# Edits to a minibinder against an actinomycete AMP-binding enzyme

The target is an AMP-binding enzyme from Actinomycetes.

Target sequence: MQAADGCFRILGRIDDVINVSGHRLGTKELESAAWTVDEAAEAAAVPVMDELRGRAVEMYVALKPGQTASPEIEGKVAGAIDREIGKIARPAGVWIVPGMPKTRSGKIMRRVIAGISHFTDVGDVTPLANPEIVDDIRHHVQSEKLARGAPPRELSPEEAKEIQVFRRG

Starting binder sequence: SSREIKEEIRRMHGEYVALMYEAAKAGDWELFDEIAADFIEFQKEARRILRELERERRRRARQ

All structures and binding changes described here are predictions from a computational model, not measurements.

(1) If the starting binder, the first parent, acquires H13N and W29L, the complex is predicted to be far less stable. In the parent, His13 on helix 1 hydrogen-bonds to the backbone of target Pro152 and lies against target Arg153 and Glu154. Binder Trp29, on helix 2, covers target His139 and Ser143. The variant cannot be placed reliably on the target. Both replacements are smaller and may fall short of these partners, but their effects cannot be separated.

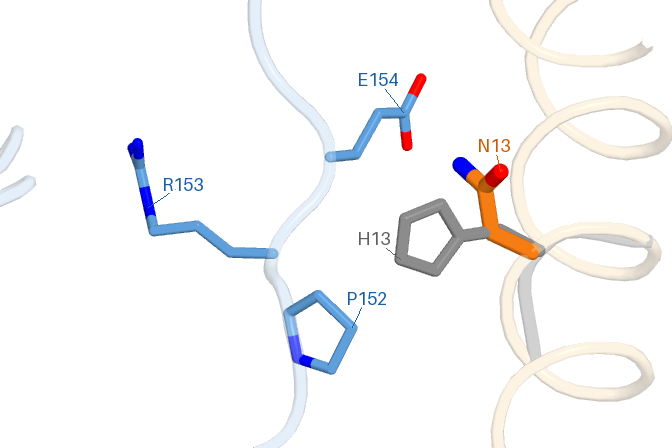
H13N overlaid on the parent's pose near target Pro152, Arg153 and Glu154, with the old side chain gray, the new one orange and target residues blue. Only one of the repeated predictions is pictured each time, with dashes for its possible hydrogen bonds; the text counts only contacts that most of the models share.

(2) Binding is modelled for Q43Y with L50F, a pair that hurts it severely. On helix 2 of the parent, Gln43 hydrogen-bonds to the backbone of target Phe119, and Leu50 rests against target Pro157. No dependable arrangement emerges for the variant. A rigid tyrosine ring may be unable to reproduce the glutamine's bond, although the edit at position 50 could also contribute.

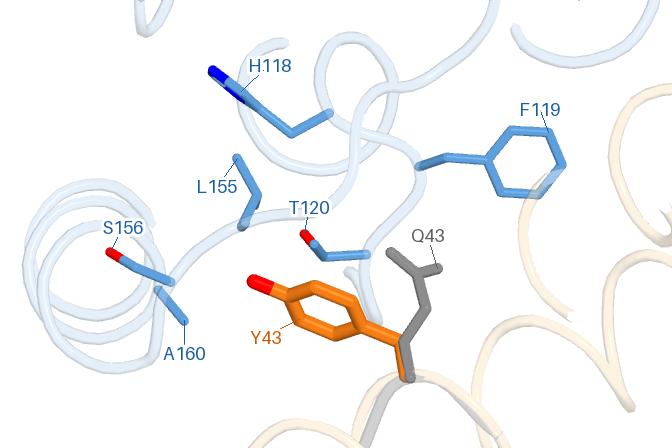
Q43Y overlaid on the parent's pose, among target residues including His118, Phe119 and Thr120.

(3) The W29Q and F32T design looks like a large step backward in predicted binding. The parent's Trp29 and Phe32 both meet target His139, with Phe32 also reaching target Phe119 and Arg138. With smaller polar residues at both helix 2 sites, the binder's position becomes uncertain, plausibly because it loses the broad aromatic surface that covers this patch.

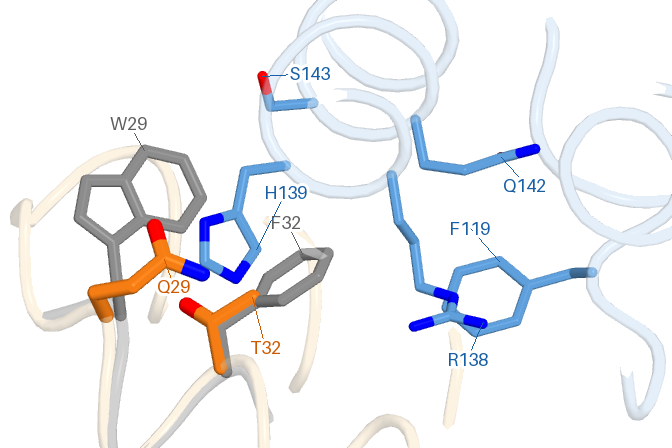
F32T and W29Q overlaid on the parent's pose, with target Phe119, Arg138, His139, Gln142 and Ser143.

(4) L50Y is evaluated for its effect on binding, and the prediction is neutral. Binder Tyr50 keeps the leucine's contact with target Pro157 and adds a hydrogen bond to target Glu154, while binder Arg47 gains contact with target Ser156. The new bond may do little more than replace bonds to water. The edit is not carried forward.

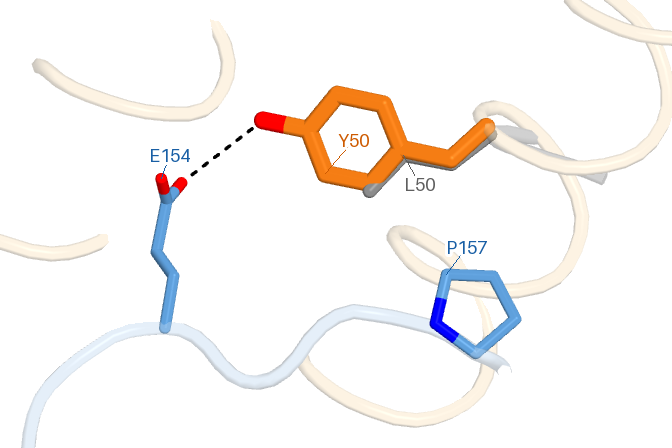
L50Y beside target Glu154 and Pro157.

(5) In terms of computed binding, F39V is a large step backward from the parent. Binder Phe39, on helix 2, touches both Phe119 and Pro152 of the target, linking two separate loops. The valine design has no trustworthy bound structure. Its short, branched side chain probably cannot span the distance that the ring covers.

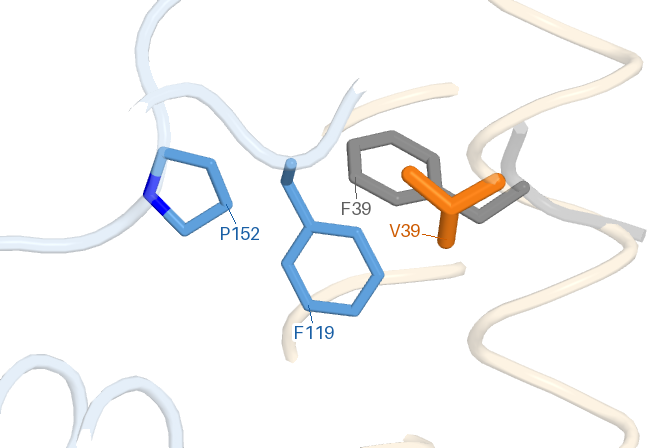
F39V overlaid on the parent's pose, with target Phe119 and Pro152.

(6) With D33K and Q43Y, the design ranks far below the parent in predicted binding. Binder Asp33 hydrogen-bonds to target His139 but sits near the like charge of target Asp135. Lysine could relieve that repulsion at the expense of the bond, but the variant's placement is too uncertain to tell. Q43Y also appears in design 2, which casts suspicion on it and leaves the effect of D33K unresolved.

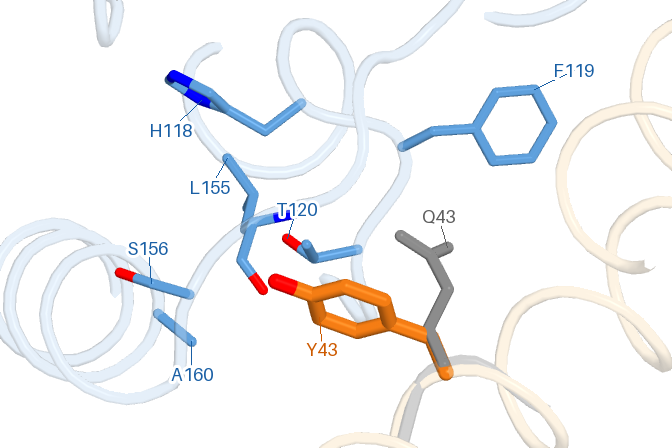
Q43Y superimposed on the parent's pose, near target residues including Phe119, Leu155, Ser156 and Ala160.

(7) If the binder takes on I9F and Q43I, the complex is expected to be much less stable. Binder Ile9, on helix 1, only grazes target Glu154 in the parent. Isoleucine at position 43 has no polar side-chain group to bond with the backbone of target Phe119, and the model cannot settle on a bound arrangement. Loss of that bond is a likely cause, though added bulk at position 9 may matter too.

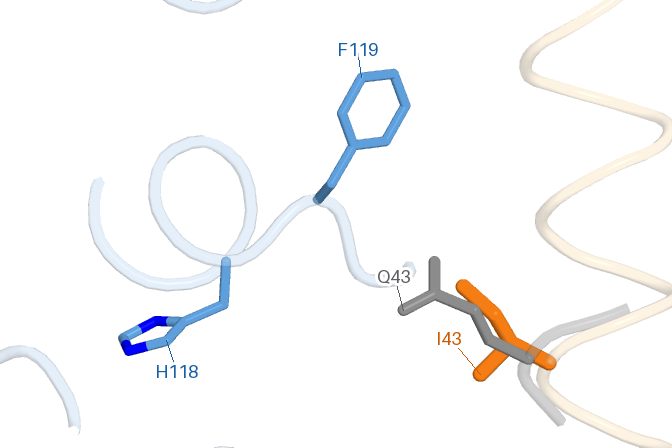
Q43I overlaid on the parent's pose, with target His118 and Phe119.

(8) Binding is modelled for F32Y with L50K, a pair that helps it greatly. Binder Lys50 trades the leucine's nonpolar contact with target Pro157 for a salt bridge to target Glu154. Binder Tyr32 stays against target His139 but gives up the phenylalanine's contacts with target Phe119 and Arg138. Charge pairing by the long, flexible lysine is an attractive explanation, although this design cannot apportion the gain. It becomes the parent.

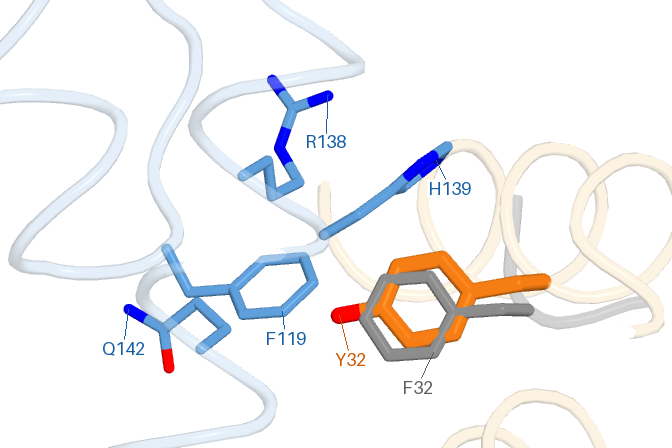
F32Y with target Phe119, Arg138, His139 and Gln142.

(9) The A24S and Q43L design looks like a major loss of predicted binding. In the new parent, Ala24 on helix 1 makes only glancing contact with target Ser143, while Gln43 retains its bond to the backbone of target Phe119. The variant has no reliable placement. Leucine is close to glutamine in size, suggesting that the polar amide is what matters, but the serine prevents a clean assignment.

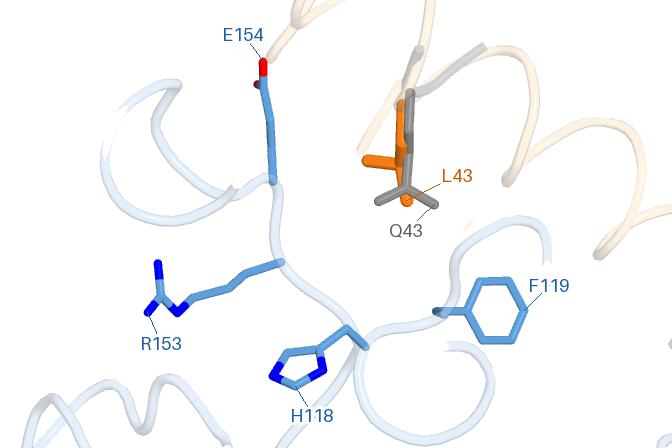
Q43L with target His118, Phe119, Arg153 and Glu154.

(10) A36S is assessed for its effect on binding, and the prediction is favorable. On binder helix 2, Ala36 lies against target Phe119, whereas Ser36 lightly brushes target Arg138 and Gln142. Binder Tyr32 gains a hydrogen bond to that glutamine, and binder Ala24 settles against target Ser143. Binder Glu41 is no longer near the like charge of target Asp121, though binder Ile40 loses contact with target Phe119. The benefit may therefore come from a small adjustment across the interface. This design becomes the parent.

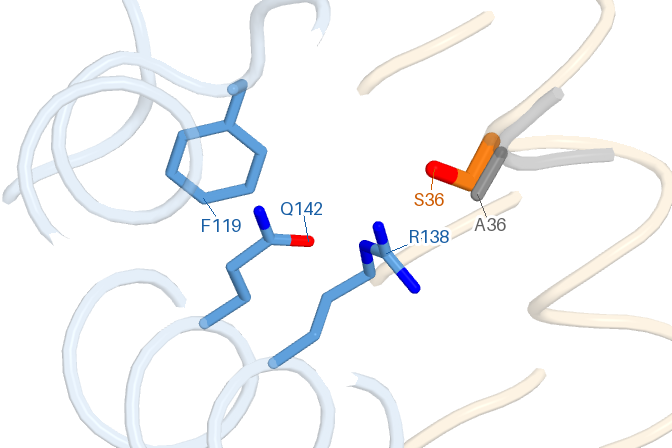
A36S with target Phe119, Arg138 and Gln142.

(11) In terms of predicted binding, the reversion Y32F is neither a gain nor a loss. Binder Phe32 cannot hydrogen-bond to target Gln142 but still touches it and target His139. Binder Trp29 and Asp33 regain close contact with target Ser143 and His139, respectively. The hydroxyl thus seems dispensable here, which points indirectly to Lys50 in design 8, although Ser36 was absent then. The parent keeps Tyr32.

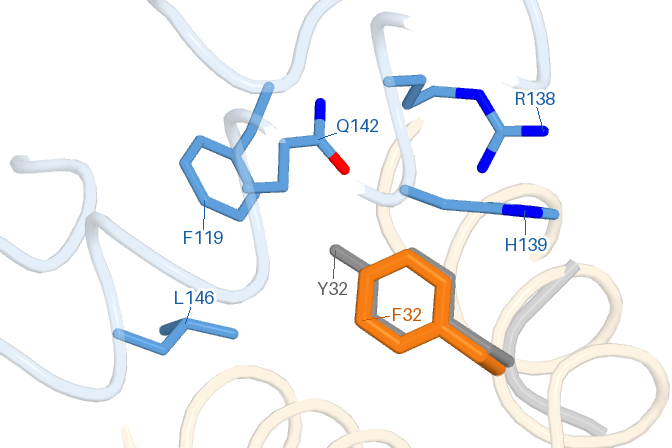
Y32F with target Phe119, Arg138, His139, Gln142 and Leu146.

(12) With W29H, the design is expected to rank far below the parent as a binder. The parent's Trp29 lies against target His139, and the histidine variant cannot be positioned with confidence. This single edit shows that position 29 is sensitive in its own right. Together with the leucine and glutamine designs, it suggests a need for tryptophan's large, mostly nonpolar ring system.

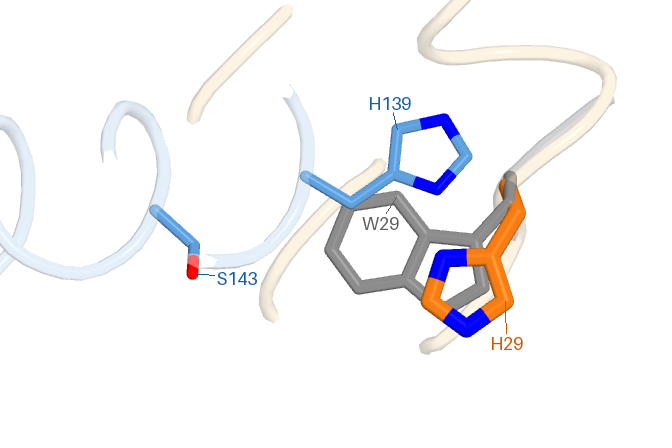
W29H overlaid on the parent's pose, with target His139 and Ser143.

(13) If the binder acquires M12I, the complex is predicted to be about as stable as before. Neither methionine nor isoleucine at this helix 1 position makes persistent contact with the target, so exchanging one nonpolar side chain for the other probably leaves the interface undisturbed. The parent is unchanged.

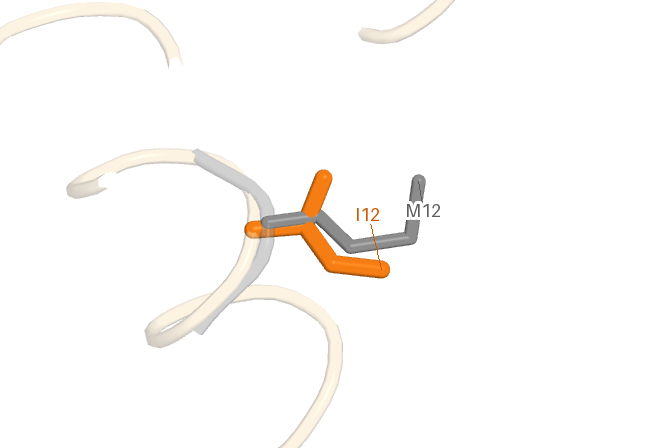
M12I, with no target residue close enough to be drawn.

(14) Binding is computed for Y32T, which weakens it sharply. The parent's Tyr32 rests against target His139 and hydrogen-bonds to target Gln142, while the threonine design yields no dependable complex. Threonine keeps a hydroxyl and loses the ring, the opposite of the tolerated phenylalanine. The ring therefore appears to be the important feature.

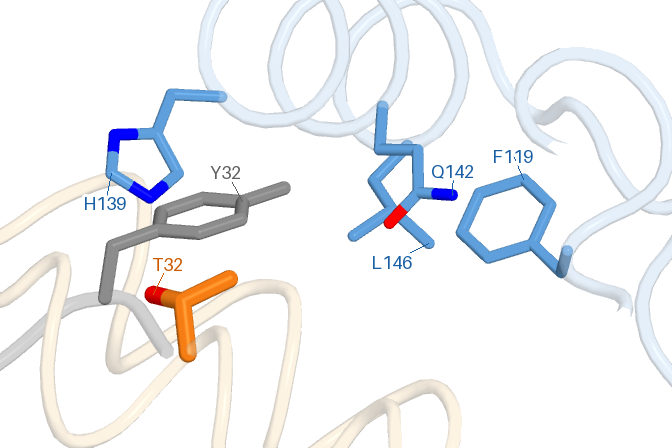
Y32T with target Phe119, His139, Gln142 and Leu146.

(15) The R51E design looks much like the parent in predicted binding. Binder Glu51, late in helix 2, touches target Pro157 as the arginine does, although binder Lys44 fits less closely against target Asp121. Contact with proline probably uses the nonpolar stem that both side chains share, which would explain the tolerance of reversed charge. The edit is not kept.

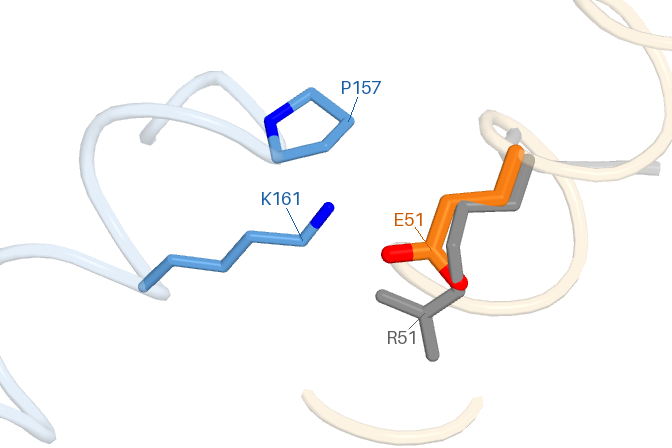
R51E beside target Pro157 and Lys161.

(16) F39L is evaluated for its effect on binding, and the prediction is unfavorable. Binder Leu39 only skims target Phe119 and no longer reaches target Pro152. Contacts on binder helix 1 also change: Arg10 loses the salt bridge it makes to target Glu154 in the parent, and His13 loses its bond to the backbone of target Pro152. Binder Ile9, His13 and Val17 make new contacts along that loop, apparently without compensating. As with valine, an aliphatic side chain seems a poor substitute for the ring.

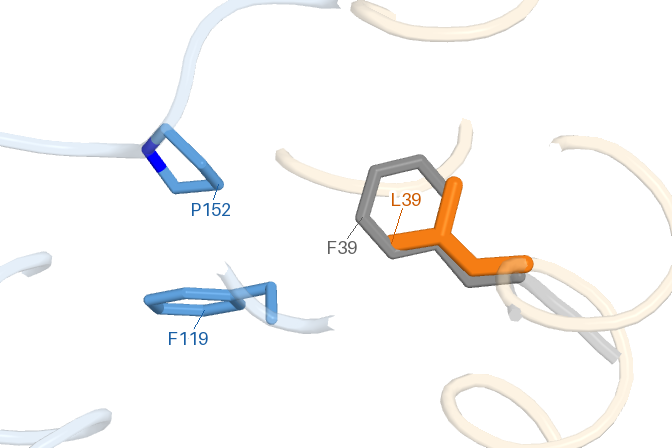
F39L with target Phe119 and Pro152.

(17) In terms of modelled binding, F39L with I40M is a large step backward from the parent. Binder Leu39 now has no lasting target contact, and binder His13 again loses its backbone bond. Binder Arg10 and Lys44 sit less snugly against target Glu154 and Asp121, respectively. The drop exceeds that of F39L alone, suggesting an added cost from methionine in this setting. Its own contacts do not explain this, since Met40 meets target Thr120 and Asp121 just as Ile40 does.

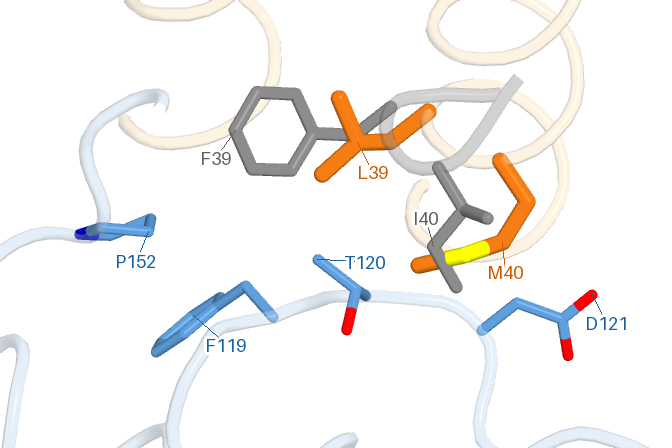
I40M and F39L with target Phe119, Thr120, Asp121 and Pro152.

(18) With K44L, the design is predicted to rank below the parent as a binder. Binder Lys44, on helix 2, lies against target Asp121 and forms a salt bridge with it. The variant adopts a different pose, in which Leu44 touches target Thr126. The charge pair, which leucine cannot make, probably helps hold the helix in position.

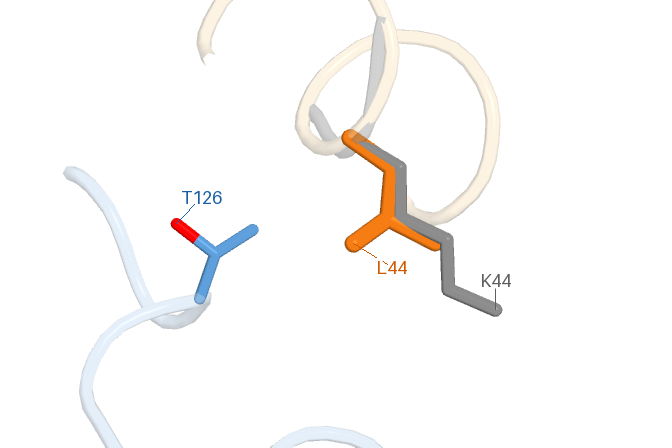
K44L beside target Thr126, with the parent overlaid on the new pose.

(19) If the binder takes on M12I and Y21A, the complex is expected to be about as stable as before. Binder position 12 again has no persistent target contact. On helix 1, binder Tyr21 touches target Leu146 and Ala147, whereas Ala21 keeps only Leu146. Binder Tyr32 also gains contact with that leucine, perhaps offsetting the missing ring. Neither edit is carried forward.

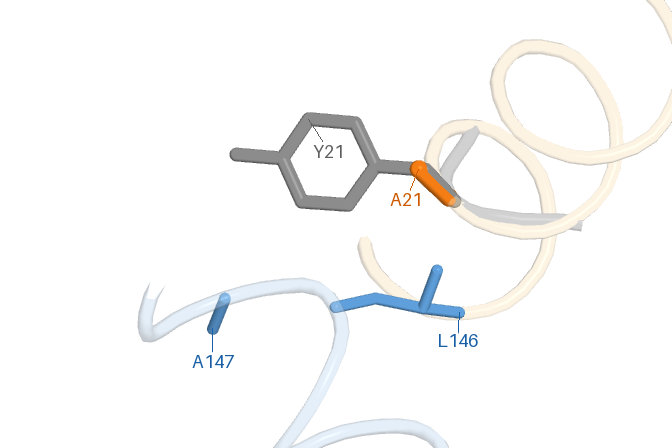
Y21A beside target Leu146 and Ala147.

The best design overall is design 10, which carries F32Y, A36S and L50K. Its predicted binding is far better than that of the starting binder, and its interface is modelled with confidence.

Final binder sequence: SSREIKEEIRRMHGEYVALMYEAAKAGDWELYDEISADFIEFQKEARRIKRELERERRRRARQ

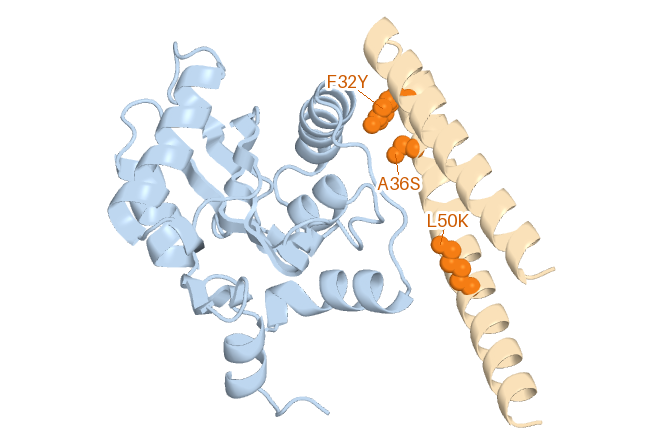
The whole final complex, with the target pale blue, the binder pale orange and the side chains that differ from the start as orange spheres.

Against this target, the predictions favor a binder with aromatic side chains along helix 2. Binder Trp29 and either tyrosine or phenylalanine at position 32 cover target His139, while binder Phe39 links target Phe119 and Pro152. Single edits support the importance of each position. Between them, serine is preferred to alanine at position 36, apparently through its effect on other contacts.

The predictions also favor specific polar partners for the target's loops. Binder Lys44 pairs with target Asp121, and binder Lys50 and Arg10 pair with target Glu154, though only Lys44 is tested by a single edit. Binder Gln43 and His13 hydrogen-bond to the target backbone at Phe119 and Pro152, respectively. Both seem worth keeping, because every design that replaces either fares far worse, although each also carries a second edit.

The changes to avoid, according to the predictions, are smaller side chains in place of the rings at positions 29, 32 and 39, a nonpolar residue in place of Lys44, and probably aromatic or aliphatic replacements for Gln43. Binder positions 12, 21 and 51 tolerate the edits tried and appear to offer the most freedom.